# Side-chain recognition between an antibody Fv and a plant ubiquitin-related modifier

The starting design was an antibody Fv modelled against ubiquitin-related modifier 1 homolog from Euphyllophyta.

Target: MQLTLEFGGGLELLCDSVKSHNINVDPQDGEKQLTMKNLLSWVRTNVIKERPEMFMKGDSVRPGVLVLVNDTDWELSGQLETVLEEKDNVVFISTLHGG

Starting design: VH: EVQLVESGGGLVQPGGSLRLSCAASGFFFRFYVMNWVRQAPGKGLEWVGEIKNKIAGGTTHYAESVKGRFTISRDDSKNSLYLQMNSLKTEDTAVYYCAREIVIPLPDDSGQRIFDPWGQGTTVTVSS VL: DIVMTQTPLSLSVTPGQPASISCKSSQSLVDEGGGRNLNWVLQKPGQSPQRLIYEVSNRASGVPDRFSGSGSGTDFTLKISRVEAEDVGVYYCMQTKGLITFGQGTKLEIK

Predicted complex (target, then binder):
Amino acid sequence: MQLTLEFGGGLELLCDSVKSHNINVDPQDGEKQLTMKNLLSWVRTNVIKERPEMFMKGDSVRPGVLVLVNDTDWELSGQLETVLEEKDNVVFISTLHGG
Amino acid sequence: EVQLVESGGGLVQPGGSLRLSCAASGFFFRFYVMNWVRQAPGKGLEWVGEIKNKIAGGTTHYAESVKGRFTISRDDSKNSLYLQMNSLKTEDTAVYYCAREIVIPLPDDSGQRIFDPWGQGTTVTVSS
Amino acid sequence: DIVMTQTPLSLSVTPGQPASISCKSSQSLVDEGGGRNLNWVLQKPGQSPQRLIYEVSNRASGVPDRFSGSGSGTDFTLKISRVEAEDVGVYYCMQTKGLITFGQGTKLEIK
Repeated sequence: MQLTLEFGGGLELLCDSVKSHNINVDPQDGEKQLTMKNLLSWVRTNVIKERPEMFMKGDSVRPGVLVLVNDTDWELSGQLETVLEEKDNVVFISTLHGG
Repeated sequence: EVQLVESGGGLVQPGGSLRLSCAASGFFFRFYVMNWVRQAPGKGLEWVGEIKNKIAGGTTHYAESVKGRFTISRDDSKNSLYLQMNSLKTEDTAVYYCAREIVIPLPDDSGQRIFDPWGQGTTVTVSS
Repeated sequence: DIVMTQTPLSLSVTPGQPASISCKSSQSLVDEGGGRNLNWVLQKPGQSPQRLIYEVSNRASGVPDRFSGSGSGTDFTLKISRVEAEDVGVYYCMQTKGLITFGQGTKLEIK
């Protein structure tokens, strides 16, 4: 499955300042669909070059990271359960959470 | 490439109004907090105000020196930031910069706000 | 508002010699998450400001390692180990804990 990842707000510093990544990720063995949870695990291992704790907390993004799927907040598509499709654009943006 | 270009500066009389624009390109403008900073001739930098992105509430905050006279707005569909300046005073004479705020990841699980990039500035002169 | 006080306001340095700039804040810049909300910004002659140091001691991309920052909750220092001609300009400390404020600036010149 071909996806585009974009990092902004400062998160790109965790992956050598590369803001946009064209990636190929397949569903896990026995799964028919790729979920955001699966993608985050893959991104942590294969895209994040340093300090993965600045991107993720547990199985999800840390507070203060905005996640968009095709310009729509992932909260509207089920957060970790969001099903990803071919050519989806996924954006991760660092913000201040809570102040 | 990430760019910010200010425009709309000029000469205006005390008590007048002026609207500055900042055109953004090369990034997802709608997801960033934006700031205005000014510099009076021969003086240091002075923060003017900020506007949050829509997801963070779209709220504005201002330096006390401009509060009630200046209004920051944004149009995410046009990748544009605005500064409406009313009741201008001679002390408002300055170069006005727009700046994109980013949050740098830090080792202690906190974010550090910095301005990157800054625009080239546009000059406002308030004079009789 | 948090007041930022820089010293000196002007500095003239022989090329190859070190330089040191002090910045003091009216209150601690350490937030509840442990972040140290102090940055340094450089404005070279005729240019827009540019980031230099973030969170006290981290150099921005492209900043030479002769620049270093240090400090505590209210007292911060920017050092240049060997000043070069390209280092001329005005250096500002900037706090981001509250509504953003800058120090008065320190003009660095080569003598």

All structures and effects of substitutions were computed, not measured. Binder residues carry the prefix H: (heavy chain) or L: (light chain), target residues carry none, and numbering is sequential along each chain.

The Fv sat on the target through its heavy-chain loops. In CDR-H3, the H:V103 backbone hydrogen-bonded to G9 and S94, while H:P105 lay against L11 and M54. CDR-H1 set H:F28 against E6 and V91, H:F31 against L68 and I93, and H:Y32 over G8 and G9. From CDR-H2, H:I55 reached L66. This design was the first template, the best-so-far sequence from which a variant was made.

## H:N53M and H:I102N

H:N53 in CDR-H2 had no lasting target contact, and H:I102 in CDR-H3 rested on G9. The binder with both substitutions was predicted to outbind the template, and replaced it.

H:M53 met I93, while H:N102 only grazed G9 and G10. H:F31 replaced H:Y32 in bonding to the G9 backbone, and H:I55 moved to L68. Methionine covering a hydrophobic strand residue may have helped, though neither substitution was tested alone.

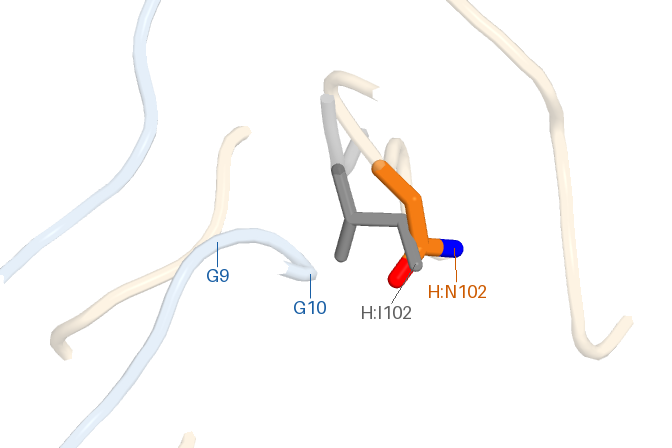
H:I102N beside G9 and G10, with the old side chain gray, the new one orange and target residues blue. Throughout, dashed lines are the polar contacts of just the one model drawn; the description keeps to bonds found in a majority of the models.

## H:I55A and H:R113K

H:I55 lay against L68, and H:R113 in CDR-H3 against L96. Introducing alanine and lysine brought a decline in predicted binding, and the template stood.

H:K113 still reached L96, but H:A55 merely brushed L66. Lost hydrophobic coverage was a plausible cause.

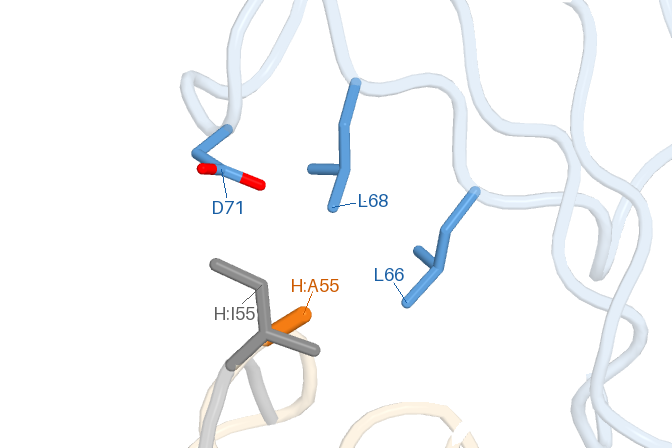
H:I55A near L66, L68 and D71.

## H:F31L and H:R113Y

H:F31 touched G8, V91 and I93 and bonded to G9 through its backbone; H:R113 touched L96. Relative to the template, these substitutions made a poorer predicted binder and were dropped.

Both new residues kept those partners. However, H:P105 left M54 for L11 and S94, H:V103 stopped packing against S94, and H:S110 lost a hydrogen bond to R62. This resettling of CDR-H3 may have been costly.

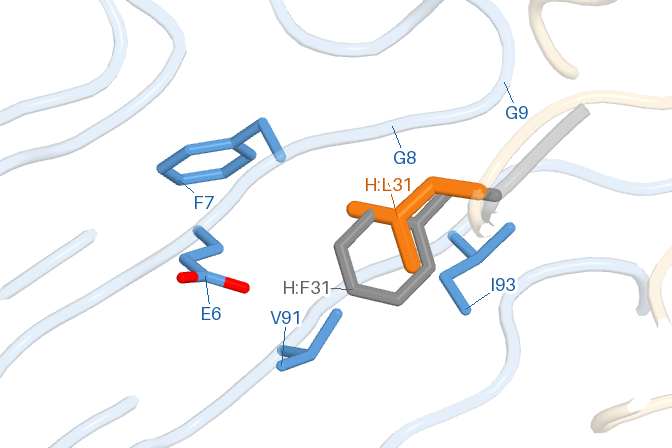
H:F31L with G8, G9, V91 and I93.

## H:I55V and H:L106M

H:I55 contacted L68, and the backbone of H:L106 in CDR-H3 bonded to R62. Given valine and methionine, the binder was expected to bind about as before, so the template was retained.

H:V55 touched L66 and L68, and H:M106 kept the backbone bond. Valine apparently preserved enough nonpolar surface for the target's leucines.

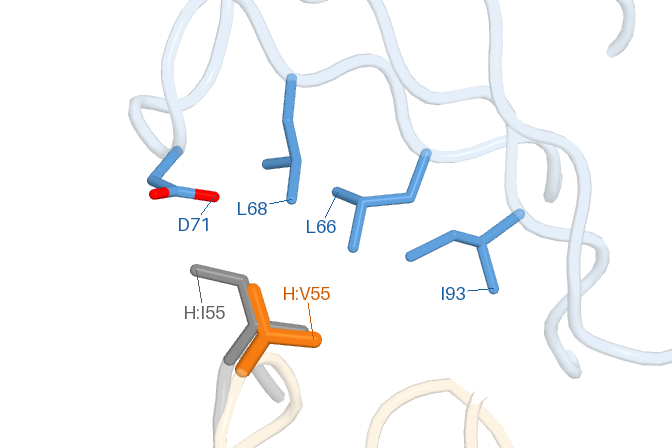
H:I55V near L66, L68 and I93.

## H:V103S and H:P105F

H:V103 nestled against S94, T95 and L96, and H:P105 against M54. The variant carrying serine and phenylalanine fell far short of the template in predicted binding and was discarded.

It could not be placed reliably, so its contacts were unknown. Serine may have given up valine's nonpolar packing, or phenylalanine may have crowded the loop.

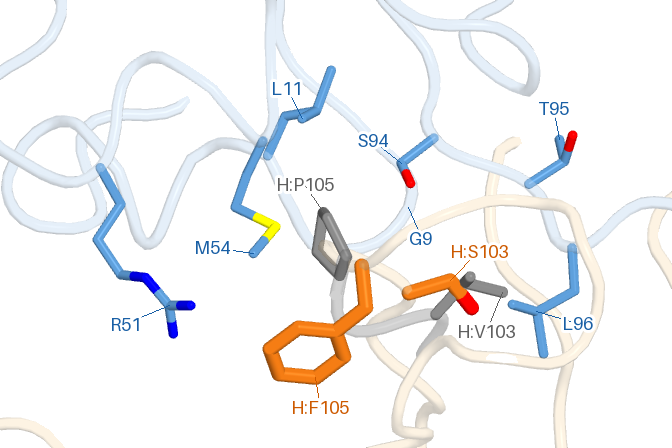
H:V103S and H:P105F with G9, M54, S94 and L96.

## H:Y32E and H:D109S

H:Y32 covered G8 and G9 and hydrogen-bonded to E12, while H:D109 in CDR-H3 formed a salt bridge with K57. The binder with these substitutions was predicted to underperform the template severely and was set aside.

No dependable binding geometry emerged. Glutamate would put negative charge near E12, and serine would remove the ion pair; either could have hurt.

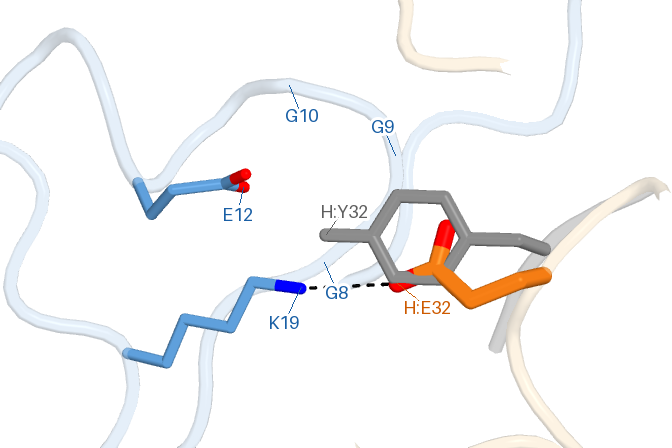
H:Y32E near G8, G9 and E12.

## H:F28Y and H:P105S

H:F28 lay across E6, K19 and S20, and H:P105 touched M54. Introducing tyrosine and serine produced a large decline in computed binding, leaving the template in place.

The variant's orientation was uncertain. Serine may have loosened a loop that proline had restrained, although the added tyrosine hydroxyl could also have been responsible.

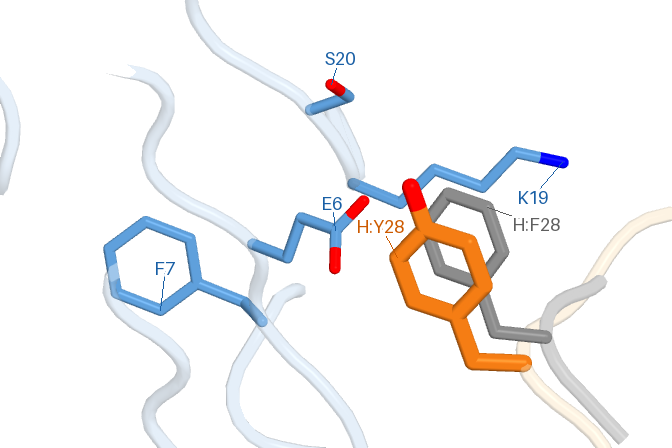
H:F28Y near E6, K19 and S20, with the variant laid onto the earlier design's pose.

## H:F27W and H:V103W

H:F27 in CDR-H1 only skimmed K19, whereas H:V103 fitted against S94 through L96. Relative to the template, the tryptophans made a far poorer predicted binder and were not kept.

The complex was not modelled with confidence. An indole at H:103 may have been too bulky to let the backbone approach G9.

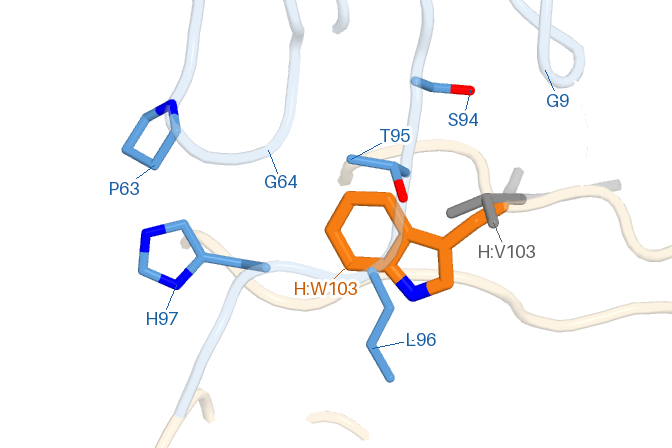
H:V103W with G9, S94, T95 and L96.

## H:F28M and H:V103A

H:F28 contacted E6, K19 and S20, and H:V103 the segment from S94 to L96. Given methionine and alanine, the binder was expected to bind far worse, and the template remained.

No trustworthy contacts could be read. Alanine may have underfilled valine's space, but the loss of the H:F28 ring confounded that inference.

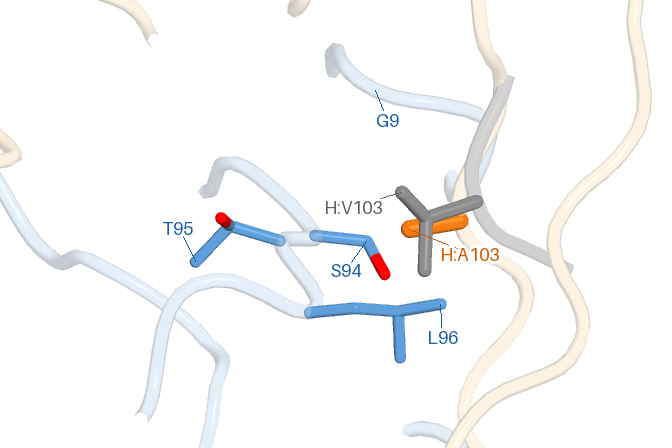
H:V103A with G9, S94, T95 and L96.

## H:F28W and H:V103W

The same residues, H:F28 beside K19 and H:V103 beside T95, were next enlarged. The variant carrying both tryptophans greatly underperformed the template in predicted binding and was dropped.

Its placement was unresolved. Crowding at H:103 was again plausible, though again not isolated.

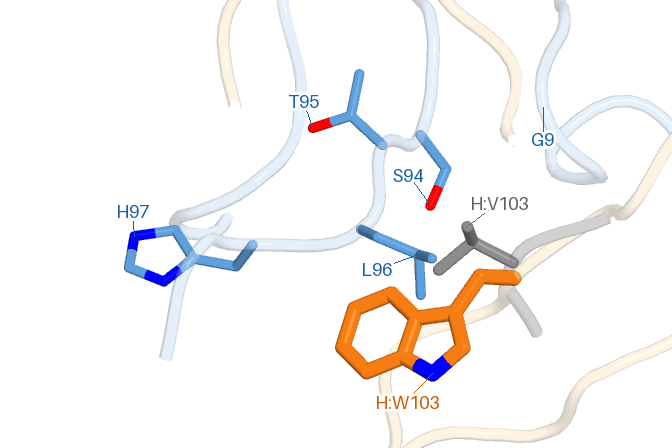
H:V103W near G9 and S94 through H97.

## H:V103L and H:R113W

H:V103 and H:R113 both leaned on L96. The binder with leucine and tryptophan was predicted to trail the template by a wide margin and was not adopted.

It found no convincing position on the target. Leucine is hydrophobic but longer than valine and branched farther out, so shape may have mattered. Tryptophan could also have obstructed L96.

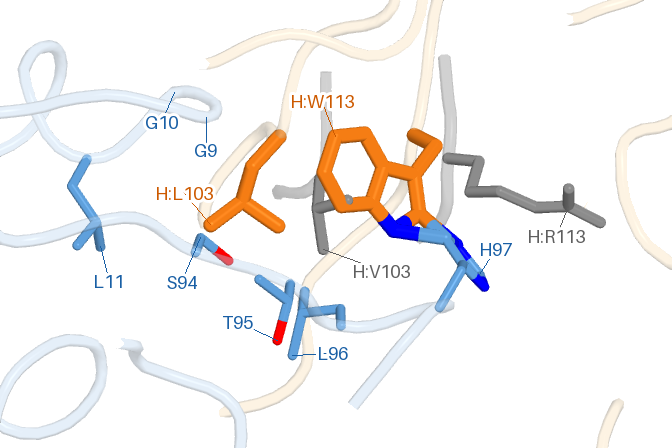
H:V103L and H:R113W with G9, S94, L96 and H97.

## H:M53N and H:P107H

H:M53 covered I93, and H:P107 in CDR-H3 touched M54. Restoring asparagine and introducing histidine gave a steep decline in predicted binding, so the template held.

No reliable arrangement was obtained. Because the starting design had docked with H:N53, disruption of the loop by histidine seemed possible, perhaps compounded by uncovering I93.

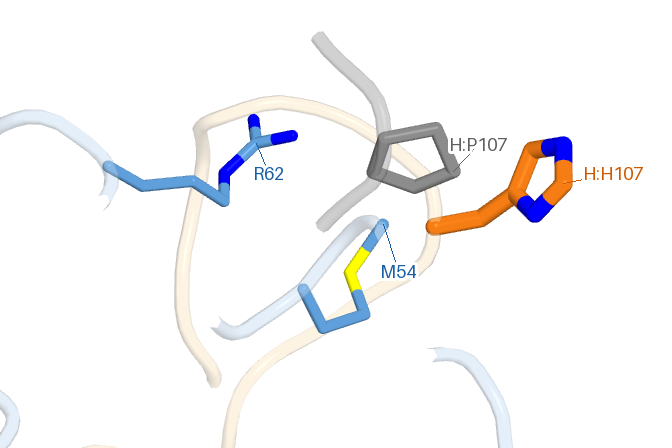
H:P107H beside M54 and R62.

## H:F31H and H:A56L

H:F31 rested on G8, V91 and I93, while H:A56 in CDR-H2 had no consistent partner. Relative to the template, these substitutions made a better predicted binder, and both were carried forward.

H:H31 kept V91 and I93 and hydrogen-bonded to E6, although its backbone bond to G9 was absent. H:L56 reached L66. A flat ring with a polar edge probably suited this mixed surface, and leucine added hydrophobic contact, but their contributions could not be separated.

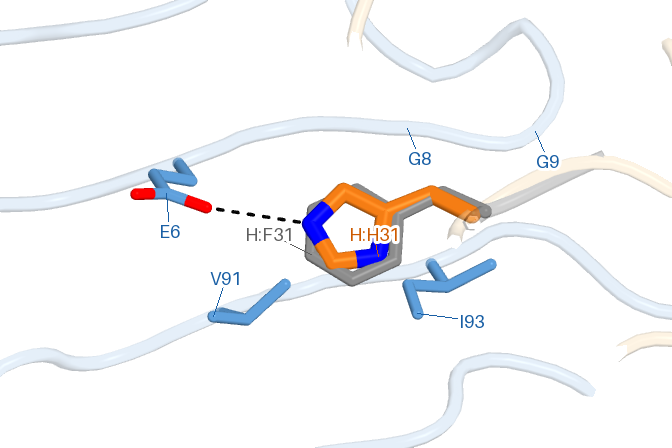
H:F31H with E6, V91 and I93.

## H:P105Q and H:L106M

H:P105 now touched M54 and R62, and the H:L106 backbone bonded to R62. Given glutamine and methionine, the binder was expected to bind better, and it became the template.

H:Q105 kept proline's partners, added G64 and V65, and hydrogen-bonded to S94 and the T95 backbone. H:M106 retained its bond. Elsewhere, H:R100 formed a salt bridge with E12, and H:P107 left M54 and replaced H:S110 in bonding to R62. Glutamine's long, amide-tipped side chain may have repaid the loss of proline as serine and phenylalanine could not, though each came with a different second substitution.

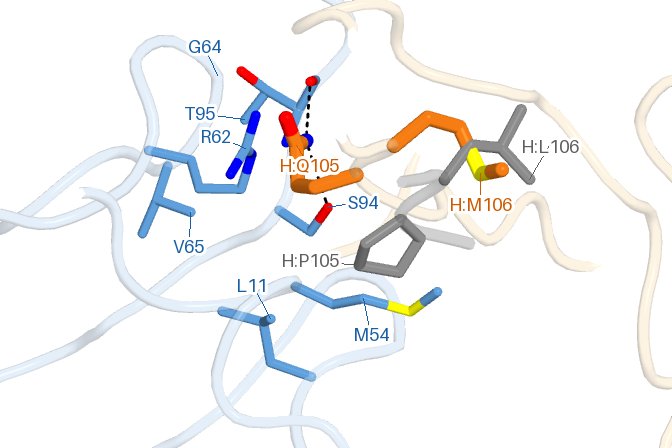
H:P105Q and H:L106M with M54, R62, S94 and T95.

## H:N102L and L:G33H

H:N102 lay against G10, and L:G33 in CDR-L1 made no persistent contact. The variant carrying leucine and histidine outperformed the template in predicted binding and was kept.

H:L102 covered G9 and G10, and L:H33 met the target's H97. Fuller coverage of the glycine loop, recruitment of the light chain, or both may have accounted for the gain.

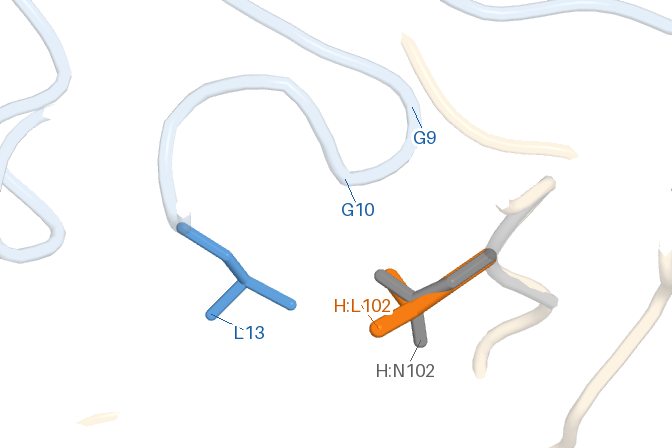
H:N102L near G9, G10 and L13.

## The resulting design

Best design overall: VH: EVQLVESGGGLVQPGGSLRLSCAASGFFFRHYVMNWVRQAPGKGLEWVGEIKMKILGGTTHYAESVKGRFTISRDDSKNSLYLQMNSLKTEDTAVYYCARELVIQMPDDSGQRIFDPWGQGTTVTVSS VL: DIVMTQTPLSLSVTPGQPASISCKSSQSLVDEHGGRNLNWVLQKPGQSPQRLIYEVSNRASGVPDRFSGSGSGTDFTLKISRVEAEDVGVYYCMQTKGLITFGQGTKLEIK

It carried H:F31H, H:N53M, H:A56L, H:I102L, H:P105Q, H:L106M and L:G33H, and was predicted to bind far better than the start. In its confidently modelled interface, H:H31 bonded to the G9 backbone, H:R30 paired with E6, and H:L56 lay against T95.

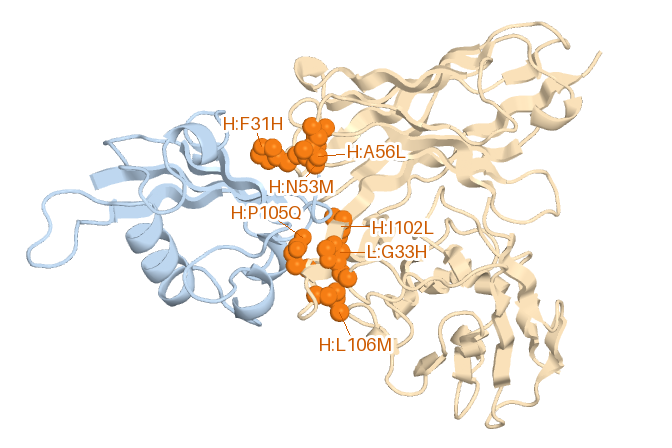
The final complex, with the target pale blue, the binder pale orange and side chains that differ from the start as orange spheres.

## What the target favored

The predictions favored a CDR-H3 fitted closely against G9 and the S94 to L96 segment, with valine at H:103 and a hydrogen-bonding glutamine at H:105. Around this core they favored nonpolar side chains at H:53, H:55 and H:56 facing I93, L68 and T95, leucine at H:102 over the glycines, and histidines at H:31 and L:33. The best design retained aromatic rings at H:28 and H:32 and complementary charges, with H:R100 facing E12 and H:D109 facing K57 and R62.

Because substitutions came in pairs, warnings about single positions remained inferences. The strongest concerned H:V103, since every variant replacing it, whether with a smaller, larger or polar residue, was predicted to bind far worse. The predictions also disfavored variants that altered H:F28 or H:P107, trimmed H:I55 to alanine, or put an acid at H:32 while removing the one at H:109.